Mutating an antibody against an archaeal CBS domain protein

The target is a CBS domain-containing protein from a Candidatus Bathyarchaeota archaeon.

Target sequence: MEIRKIMVKKVKTVPMDTSVQKAVKIMNKNRINCLVVTYDERIAGIITERDLLERVLEKGKDPKETAVSEIMTRQVLVGKPTMELVEASKFMFEKKVKKLPIMEKNRLVGIVTLTDIARATCVDEETMKLIKQLSNMHTV

Starting antibody Fv: VH: EVQLVESGGGLVQPGGSLRLSCAASGFTISDYAIHWVRQAPGKGLEWVASINTGYGKIYYADSVKGRFTISADTSKNTAYLQMNSLRAEDTAVYYCAREDPDLFPYPWDYWGQGTLVTVSS VL: DIQMTQSPSSLSASVGDRVTITCRASQSIYNYLAWYQQKPGKAPKLLIYSASSLQSGVPSRFSGSRSGTDFTLTISSLQPEDFATYYCQQLYSADSITFGQGTKVEIK

Backbone model:
């Protein structure tokens, strides 16, 4: 099964000098929980709602005066939509990345998480419930 | 093994032209940005031009805009720097470098050995 | 263009000394800075990327740090092979890449 079948296709990018305030507006307008940050139209990193809580609000930073590049998770590794689920999970484990932007011909076409892969490979409700709980525990 | 090999340097009169080549091996040139940097004798590094064919990006330093043209031939896995209207201040060793696509902010991990361009009468 | 000012332009040191080289950007470049080492007749070699991240294969005696627009390369215990010229490079502006003027480290 290819990553294309399970990836989240509703993805947005912002330039690295975008303010946190503008980034939050984009996330809210599009009802998305992460943004891909770009450097010269190339992948530079990822910001999430958790990053906003931990690196902006908890640290007392001004969202109008803070660029997303200052608080993003710096990660430039990408996958292809033709990657198999096992291949993608192995790559993400080896590289210690939680989210993988998916690129096709230099266009961002999706994003995938280890939880997304686990959900797609597991048909057992008890196991899926446990995987979801484990995925949430490391953040709290 | 990743390698970059520059060639095409030499002695040229002011107003003349040269074409430098940067032959790549161990990687596909269209997957990377390639940069030209020059170093005048006894001087520091000066960025000259960049090409990223995958993203359709070409940039030039102001000192060479309109005189130099960067290009790539993916079938030969080679980048080029066409230098026209050469001046004495263009005398330098010319290096090509590639970026590391797996590291932010894409630092330059491999450099060629350089080729000397001398512009004098 | 973003100006990168290195200090000092040269220094003399003995094997075992702690060496500090600074580079100041004319505007904020965040951590979009690399350090290179160049020996005579050779191409530059990448040491540090992202201001403080050590390139694979570079000895741990090299380190980088940032304070605002000031960047520092430190060699904790200078070795004979470290006598070279060092350059900082800003990568914030992909369309106008600039280097510092270099710092030559010489044997005392």
């Amino acid at each position: 099964m290819e990553i294309r079948k399970i990836m989240v296709k509703k993805v947005k990018t912002v330039p690295m000098d975008t303010s946190v305030q503008k980034a939050v507006k984009i996330m809210n307008k599009n009802r998305i929980n992460c943004l891909v940050v770009t450097y010269d139209e190339r992948i530079a990193g990822i910001i999430t709602e958790r990053d906003l809580l931990e690196r902006v609000l908890e640290k007392g930073k001004d969202p109008k005066e803070t660029a997303v590049s200052e608080i993003m998770t710096r990660q430039v590794l990408v996958g292809k939509p033709t990657m198999e689920l096992v291949e993608a999970s192995k790559f993400m484990f080896e590289k210690k990345v939680k989210k993988l932007p998916i690129m096709e011909k230099n266009r961002l076409v999706g994003i995938v998480t280890l939880t997304d892969i686990a959900r797609a490979t597991c048909v057992d409700e008890e196991t899926m419930k446990l995987i979801k709980q484990l995925s949430n525990m490391h953040t709290v | 093994e990743v390698q970059l090999v520059e060639s095409g340097g030499g002695l040229v009169q002011p107003g003349g032209s040269l074409r430098l080549s940067c032959a790549a091996s161990g990687f596909t040139i269209s997957d990377y940005a390639i940069h030209w940097v020059r170093q005048a004798p006894g001087k520091g590094l000066e960025w000259v031009a960049s090409i990223n064919t995958g993203y359709g990006k070409i940039y030039y330093a102001d000192s060479v805009k309109g005189r130099f043209t960067i290009s790539a031939d993916t079938s030969k896995n080679t980048a080029y720097l066409q230098m026209n209207s050469l001046r004495a201040e263009d005398t330098a060793v010319y290096y090509c470098a590639r970026e590391d696509p797996d590291l932010f902010p894409y630092p330059w991990d491999y450099w060629g050995q350089g080729t000397l361009v001398t512009v004098s009468s | 263009d973003i100006q990168m000012t290195q200090s000092p332009s040269s220094l003399s040191a003995s094997v075992g000394d702690r060496v500090t080289i600074t580079c100041r950007a004319s505007q904020s470049i965040y951590n979009y800075l690399a350090w290179y080492q160049q020996k005579p007749g050779k191409a530059p070699k990448l040491l540090i990327y992202s201001a403080s991240s050590l390139q694979s294969g570079v000895p741990s005696r090299f380190s980088g740090s940032r304070s605002g627009t000031d960047f520092t390369l430190t060699i904790s215990s200078l070795q004979p092979e470290d006598f070279a010229t060092y350059y900082c490079q800003q990568l914030y502006s992909a369309d106008s890449i600039t280097f510092g003027q270099g710092t030559k480290v010489e044997i005392k």

The site includes the target's Tyr39, the charged run Asp40, Glu41 and Arg42, and nonpolar residues such as Met16, Met72 and Val76. Antibody residues are marked HC (heavy chain) or LC (light chain), and unmarked residues are the target's. Numbering is sequential along each chain. All structures and effects described here are computed predictions and may not reflect real binding.

1. HC F104G removes a CDR-H3 ring that rests against Tyr39, Ala44, Met72, Arg74 and Val76. Would this mutant bind less well than the starting design, our first baseline? Result: Yes, it is predicted to bind far less well and is dropped. No reliable binding position emerges, probably because glycine leaves this largely nonpolar patch unfilled.

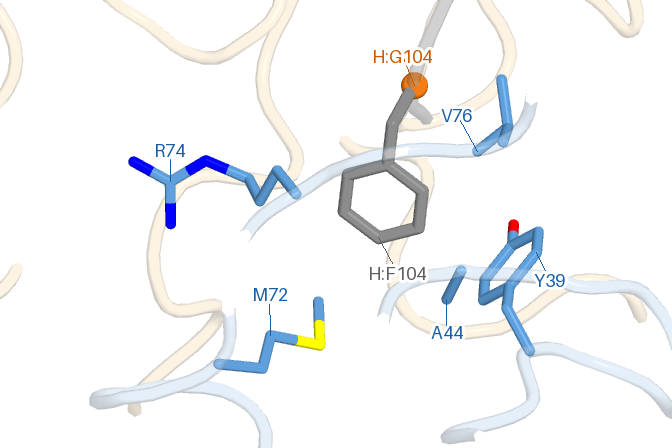
HC F104G overlaid on the earlier pose by Tyr39, Ala44, Met72, Arg74 and Val76, with the old side chain gray, the new residue orange and target residues blue. Dashes in these pictures mark polar contacts in a single prediction; the text goes by what most predictions agree on, which may be fewer bonds.

2. LC N31D puts a negative charge on a CDR-L1 residue that only grazes Arg74. Does it undermine what the baseline does well? Result: No, it builds on the predicted binding and is kept. The aspartate forms a salt bridge with Arg74, the likely source of the gain.

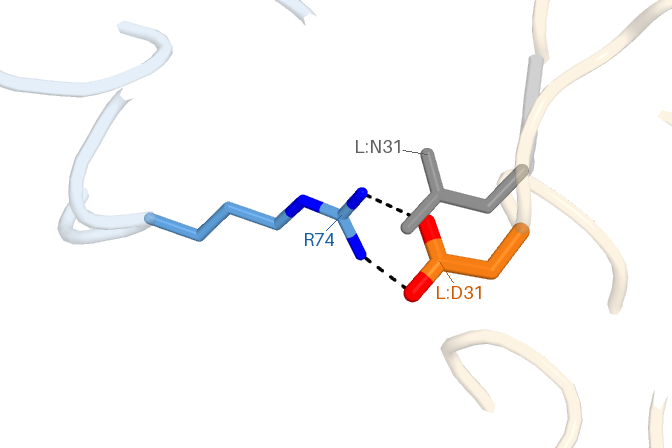
LC N31D beside Arg74.

3. HC A33I enlarges a CDR-H1 residue in faint contact with Arg42. Should we worry about binding? Result: Yes, it is predicted to worsen sharply, so the baseline stands. The antibody cannot be placed with confidence, perhaps because a branched side chain crowds the space around Arg42.

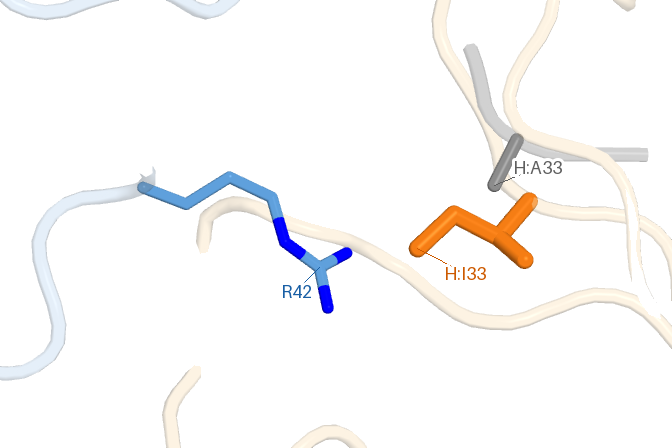
HC A33I beside Arg42.

4. HC D102I replaces a CDR-H3 aspartate lying against Leu77. Would this mutant bind less well? Result: No, it is expected to bind about as well, though it is not adopted. Isoleucine merely brushes Arg74, suggesting that neither side chain contributes much.

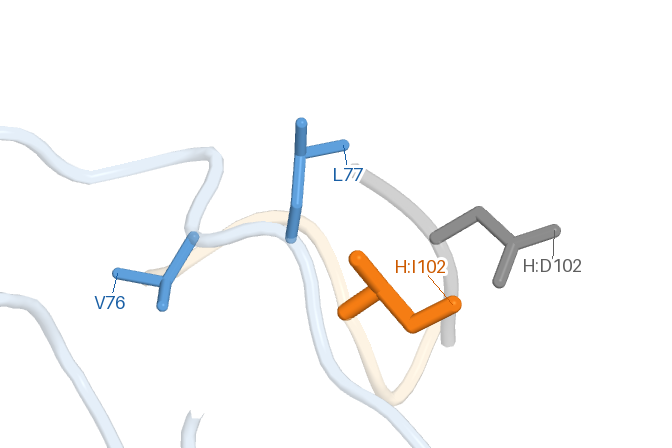
HC D102I with Val76 and Leu77.

5. HC Y59F, HC F104L and LC Y92W change three aromatics. The first hydrogen bonds to Asp40, the second fills the patch around Met72, and the third leans on Met16. Do they undermine the baseline? Result: Yes, predicted binding suffers badly, and all are discarded. With no dependable model of the complex, the lost hydroxyl, smaller leucine and bulkier tryptophan all remain suspects.

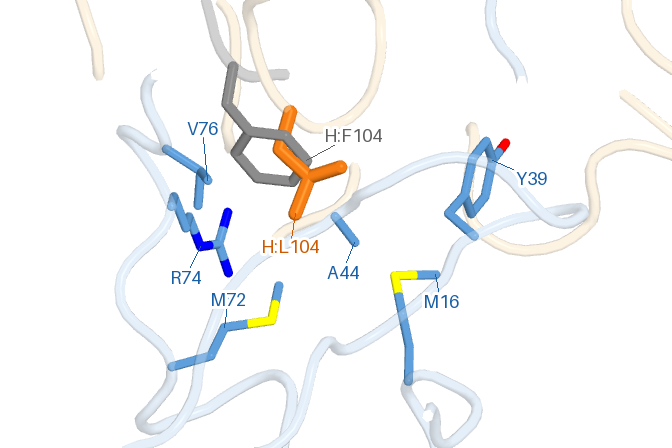
HC F104L with Met16, Tyr39, Ala44, Met72, Arg74 and Val76.

6. HC Y55S, HC P101T and LC L91Y alter a tyrosine against Glu41, Arg42 and Asn106, a proline grazing Val76, and a leucine whose backbone hydrogen bonds to Tyr39. Is there cause for concern? Result: Yes, binding is predicted to worsen greatly, and the baseline stays. HC Ser55 touches only Glu41, HC Thr101 meets Asn106, and LC Tyr91 keeps the backbone bond. HC Asn52 gains hydrogen bonds to Asp40 and Asn106, but HC Lys57 loses its salt bridge to Asp40 and HC Gly54 its bond to Asn106. This rearrangement may be costly, though no single mutation can be blamed from this mutant.

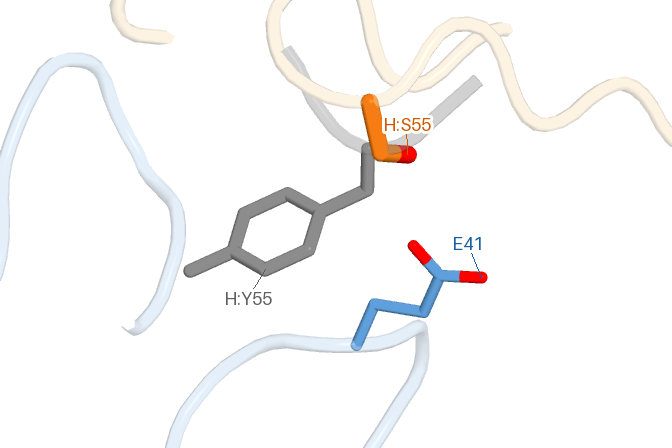
HC Y55S beside Glu41, with the old binder overlaid on the new pose.

7. LC A94I enlarges a CDR-L3 residue nestled against Tyr39 and Asp40. Would this mutant bind less well? Result: No, modelled binding is about the same, and alanine stays. Isoleucine meets the same residues while HC Tyr59 loses its packing against Asp40, so the added bulk seems to buy nothing.

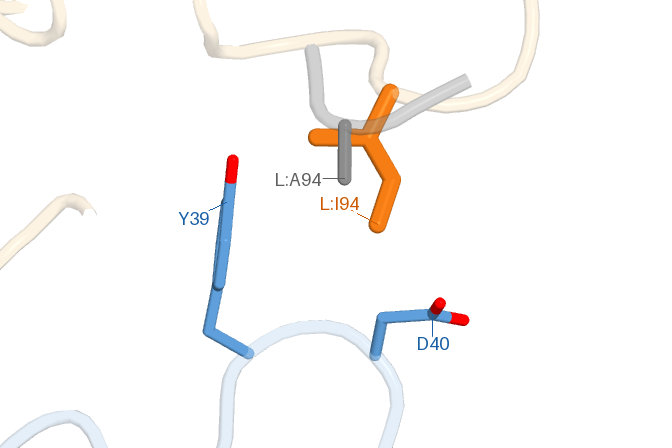
LC A94I with Tyr39 and Asp40.

8. HC Y59F, now alone, removes the hydroxyl from a CDR-H2 tyrosine that touches and hydrogen bonds to Asp40. Does it undermine the baseline? Result: Yes, predicted binding weakens, and tyrosine stays. Phenylalanine hardly reaches Asp40. The lost bond probably matters more than a new one between LC Ser50 and Arg74.

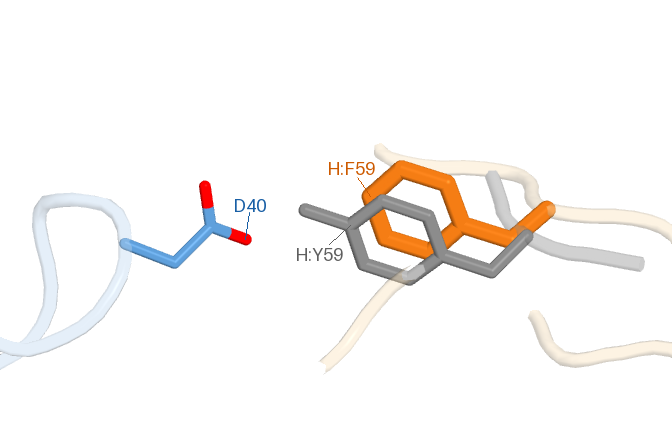
HC Y59F beside Asp40.

9. HC Y55L, HC D102E and LC D31V change the tyrosine against Glu41, Arg42 and Asn106, the aspartate on Leu77, and the aspartate paired with Arg74. Should we fear for binding? Result: Yes, it is predicted to worsen, so none is kept. HC Leu55 contacts Arg42, Asn106 and Arg107, while HC Glu102 skims Gln75 and LC Val31 skims Ser69. Losing the Arg74 salt bridge is one plausible cause, but HC Phe104 also leaves Tyr39, and the effects cannot be separated.

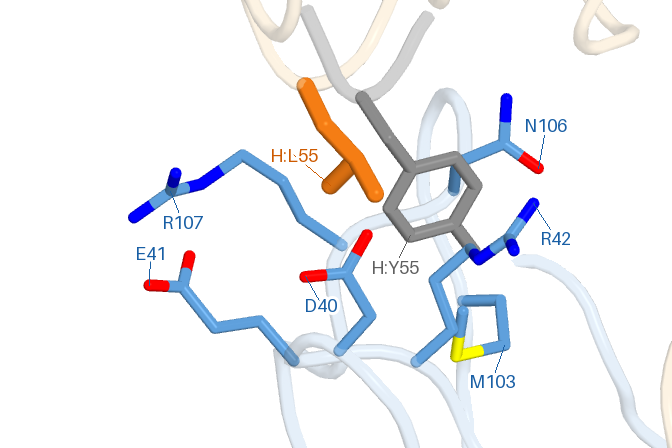
HC Y55L with Glu41, Arg42, Asn106, Arg107 and their neighbours.

10. HC Y106F alters a CDR-H3 tyrosine that lies against Tyr39, Arg42 and Val76 and hydrogen bonds to the Ile43 backbone. Would this mutant bind less well? Result: No, it is predicted to bind better and becomes the baseline. Phenylalanine keeps the ring contacts without the hydrogen bond. The contacts do not explain the gain, although burying the hydroxyl may have cost more than its bond repaid.

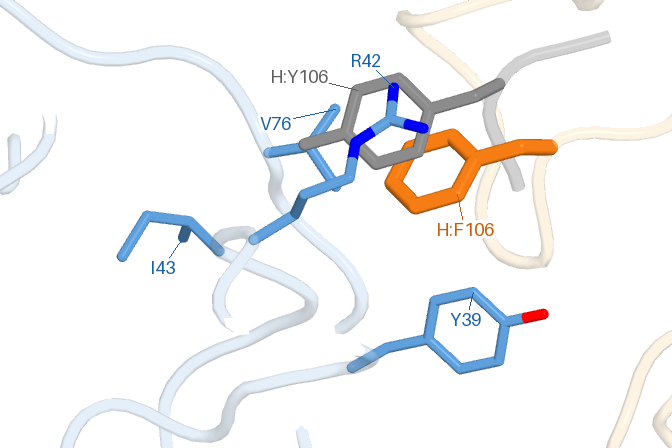
HC Y106F with Tyr39, Arg42, Ile43 and Val76.

11. HC N52Y, HC Y55R and LC Y92I replace an asparagine grazing Arg42, a tyrosine against Arg42 and Asn106, and a tyrosine on Met16. Do they undermine the baseline? Result: Yes, severely in the prediction, and they are dropped. No trustworthy bound arrangement appears. Crowding by HC Tyr52 or repulsion between HC Arg55 and the target's Arg42 could contribute.

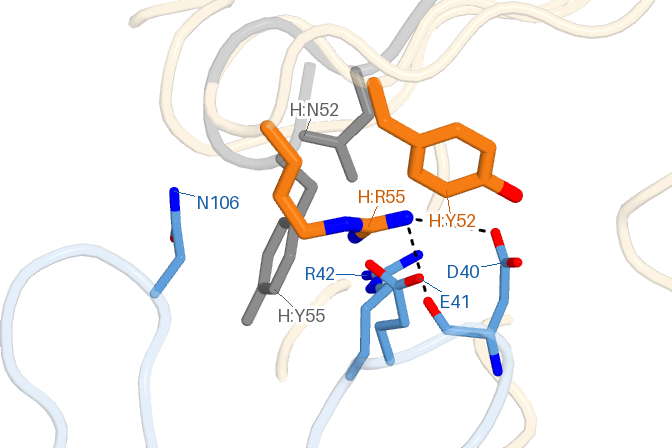
HC Y55R and HC N52Y with Asp40, Glu41, Arg42 and Asn106.

12. HC G54K, LC Y32L and LC Y92K replace a glycine whose backbone bonds to Asn106 and two tyrosines on Met16, with LC Tyr32 also hydrogen bonding to Ser69. Should we worry? Result: No, they are expected to enhance binding, and all join the baseline. HC Lys54 keeps the backbone bond, and LC Leu32 and LC Lys92 still meet Met16. These contacts leave the gain unexplained, though added positive charge may suit the site's acidic residues.

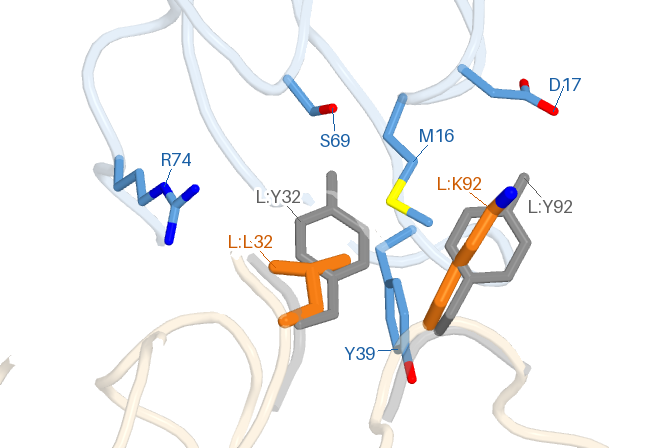
LC Y32L and LC Y92K with Met16, Asp17, Tyr39, Ser69 and Arg74.

13. HC N52K, HC L103N and LC D31E change an asparagine brushing Arg42, a leucine brushing Val76, and the aspartate paired with Arg74. Would this mutant bind less well? Result: Yes, it is predicted to bind far less well and is set aside. LC Glu31 retains the salt bridge, and HC Asn103 makes no lasting contact. HC Lys52 pairs with Asp40 but sits near Arg42, where repulsion may outweigh that benefit.

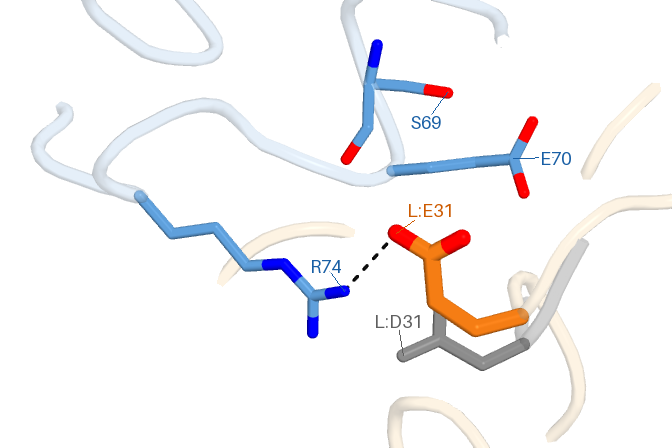
LC D31E with Ser69, Glu70 and Arg74.

14. LC L91Y, now alone, enlarges the CDR-L3 leucine whose backbone bonds to Tyr39. Does it undermine the baseline? Result: Yes, computed binding falls steeply, and leucine stays. The backbone bond survives, but HC Phe104 loses Tyr39, HC Phe106 loses Val76, and HC Lys54 loses Asn106. The larger ring probably displaces neighbouring loops, and may also have hurt mutant 6.

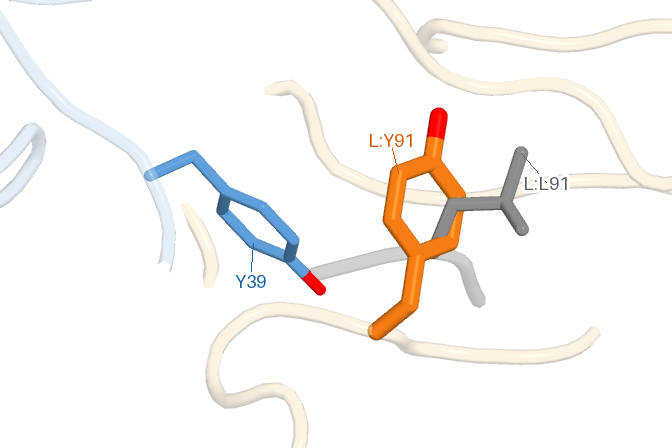
LC L91Y beside Tyr39.

The best design is mutant 12, which carries HC G54K, HC Y106F, LC N31D, LC Y32L and LC Y92K. It is predicted to bind far better than the start, with a confidently modelled interface.

Final sequence: VH: EVQLVESGGGLVQPGGSLRLSCAASGFTISDYAIHWVRQAPGKGLEWVASINTKYGKIYYADSVKGRFTISADTSKNTAYLQMNSLRAEDTAVYYCAREDPDLFPFPWDYWGQGTLVTVSS VL: DIQMTQSPSSLSASVGDRVTITCRASQSIYDLLAWYQQKPGKAPKLLIYSASSLQSGVPSRFSGSRSGTDFTLTISSLQPEDFATYYCQQLKSADSITFGQGTKVEIK

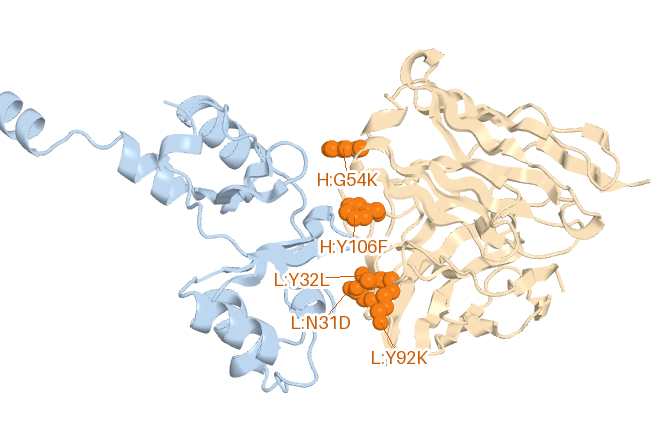
The final complex, with the target pale blue, the binder pale orange and side chains that differ from the start as orange spheres.

What does this target want from a binder? The predictions favor phenylalanines at HC 104 and HC 106, covering the surface around Tyr39, Met72 and Val76. Around them they favor complementary polar groups: LC Asp31 for Arg74 and the HC Tyr59 hydroxyl for Asp40. HC Lys57 pairs with Asp40 and Glu41, and HC Glu99 with Arg42, though neither is tested by mutation. Contact with Met16 does not appear to need aromatics at LC 32 or LC 92.

The predictions argue against removing the HC 104 ring or adding bulk at HC 33 or LC 91. Replacing HC Asn52 or HC Tyr55 also looks risky, but that evidence comes only from combined mutations.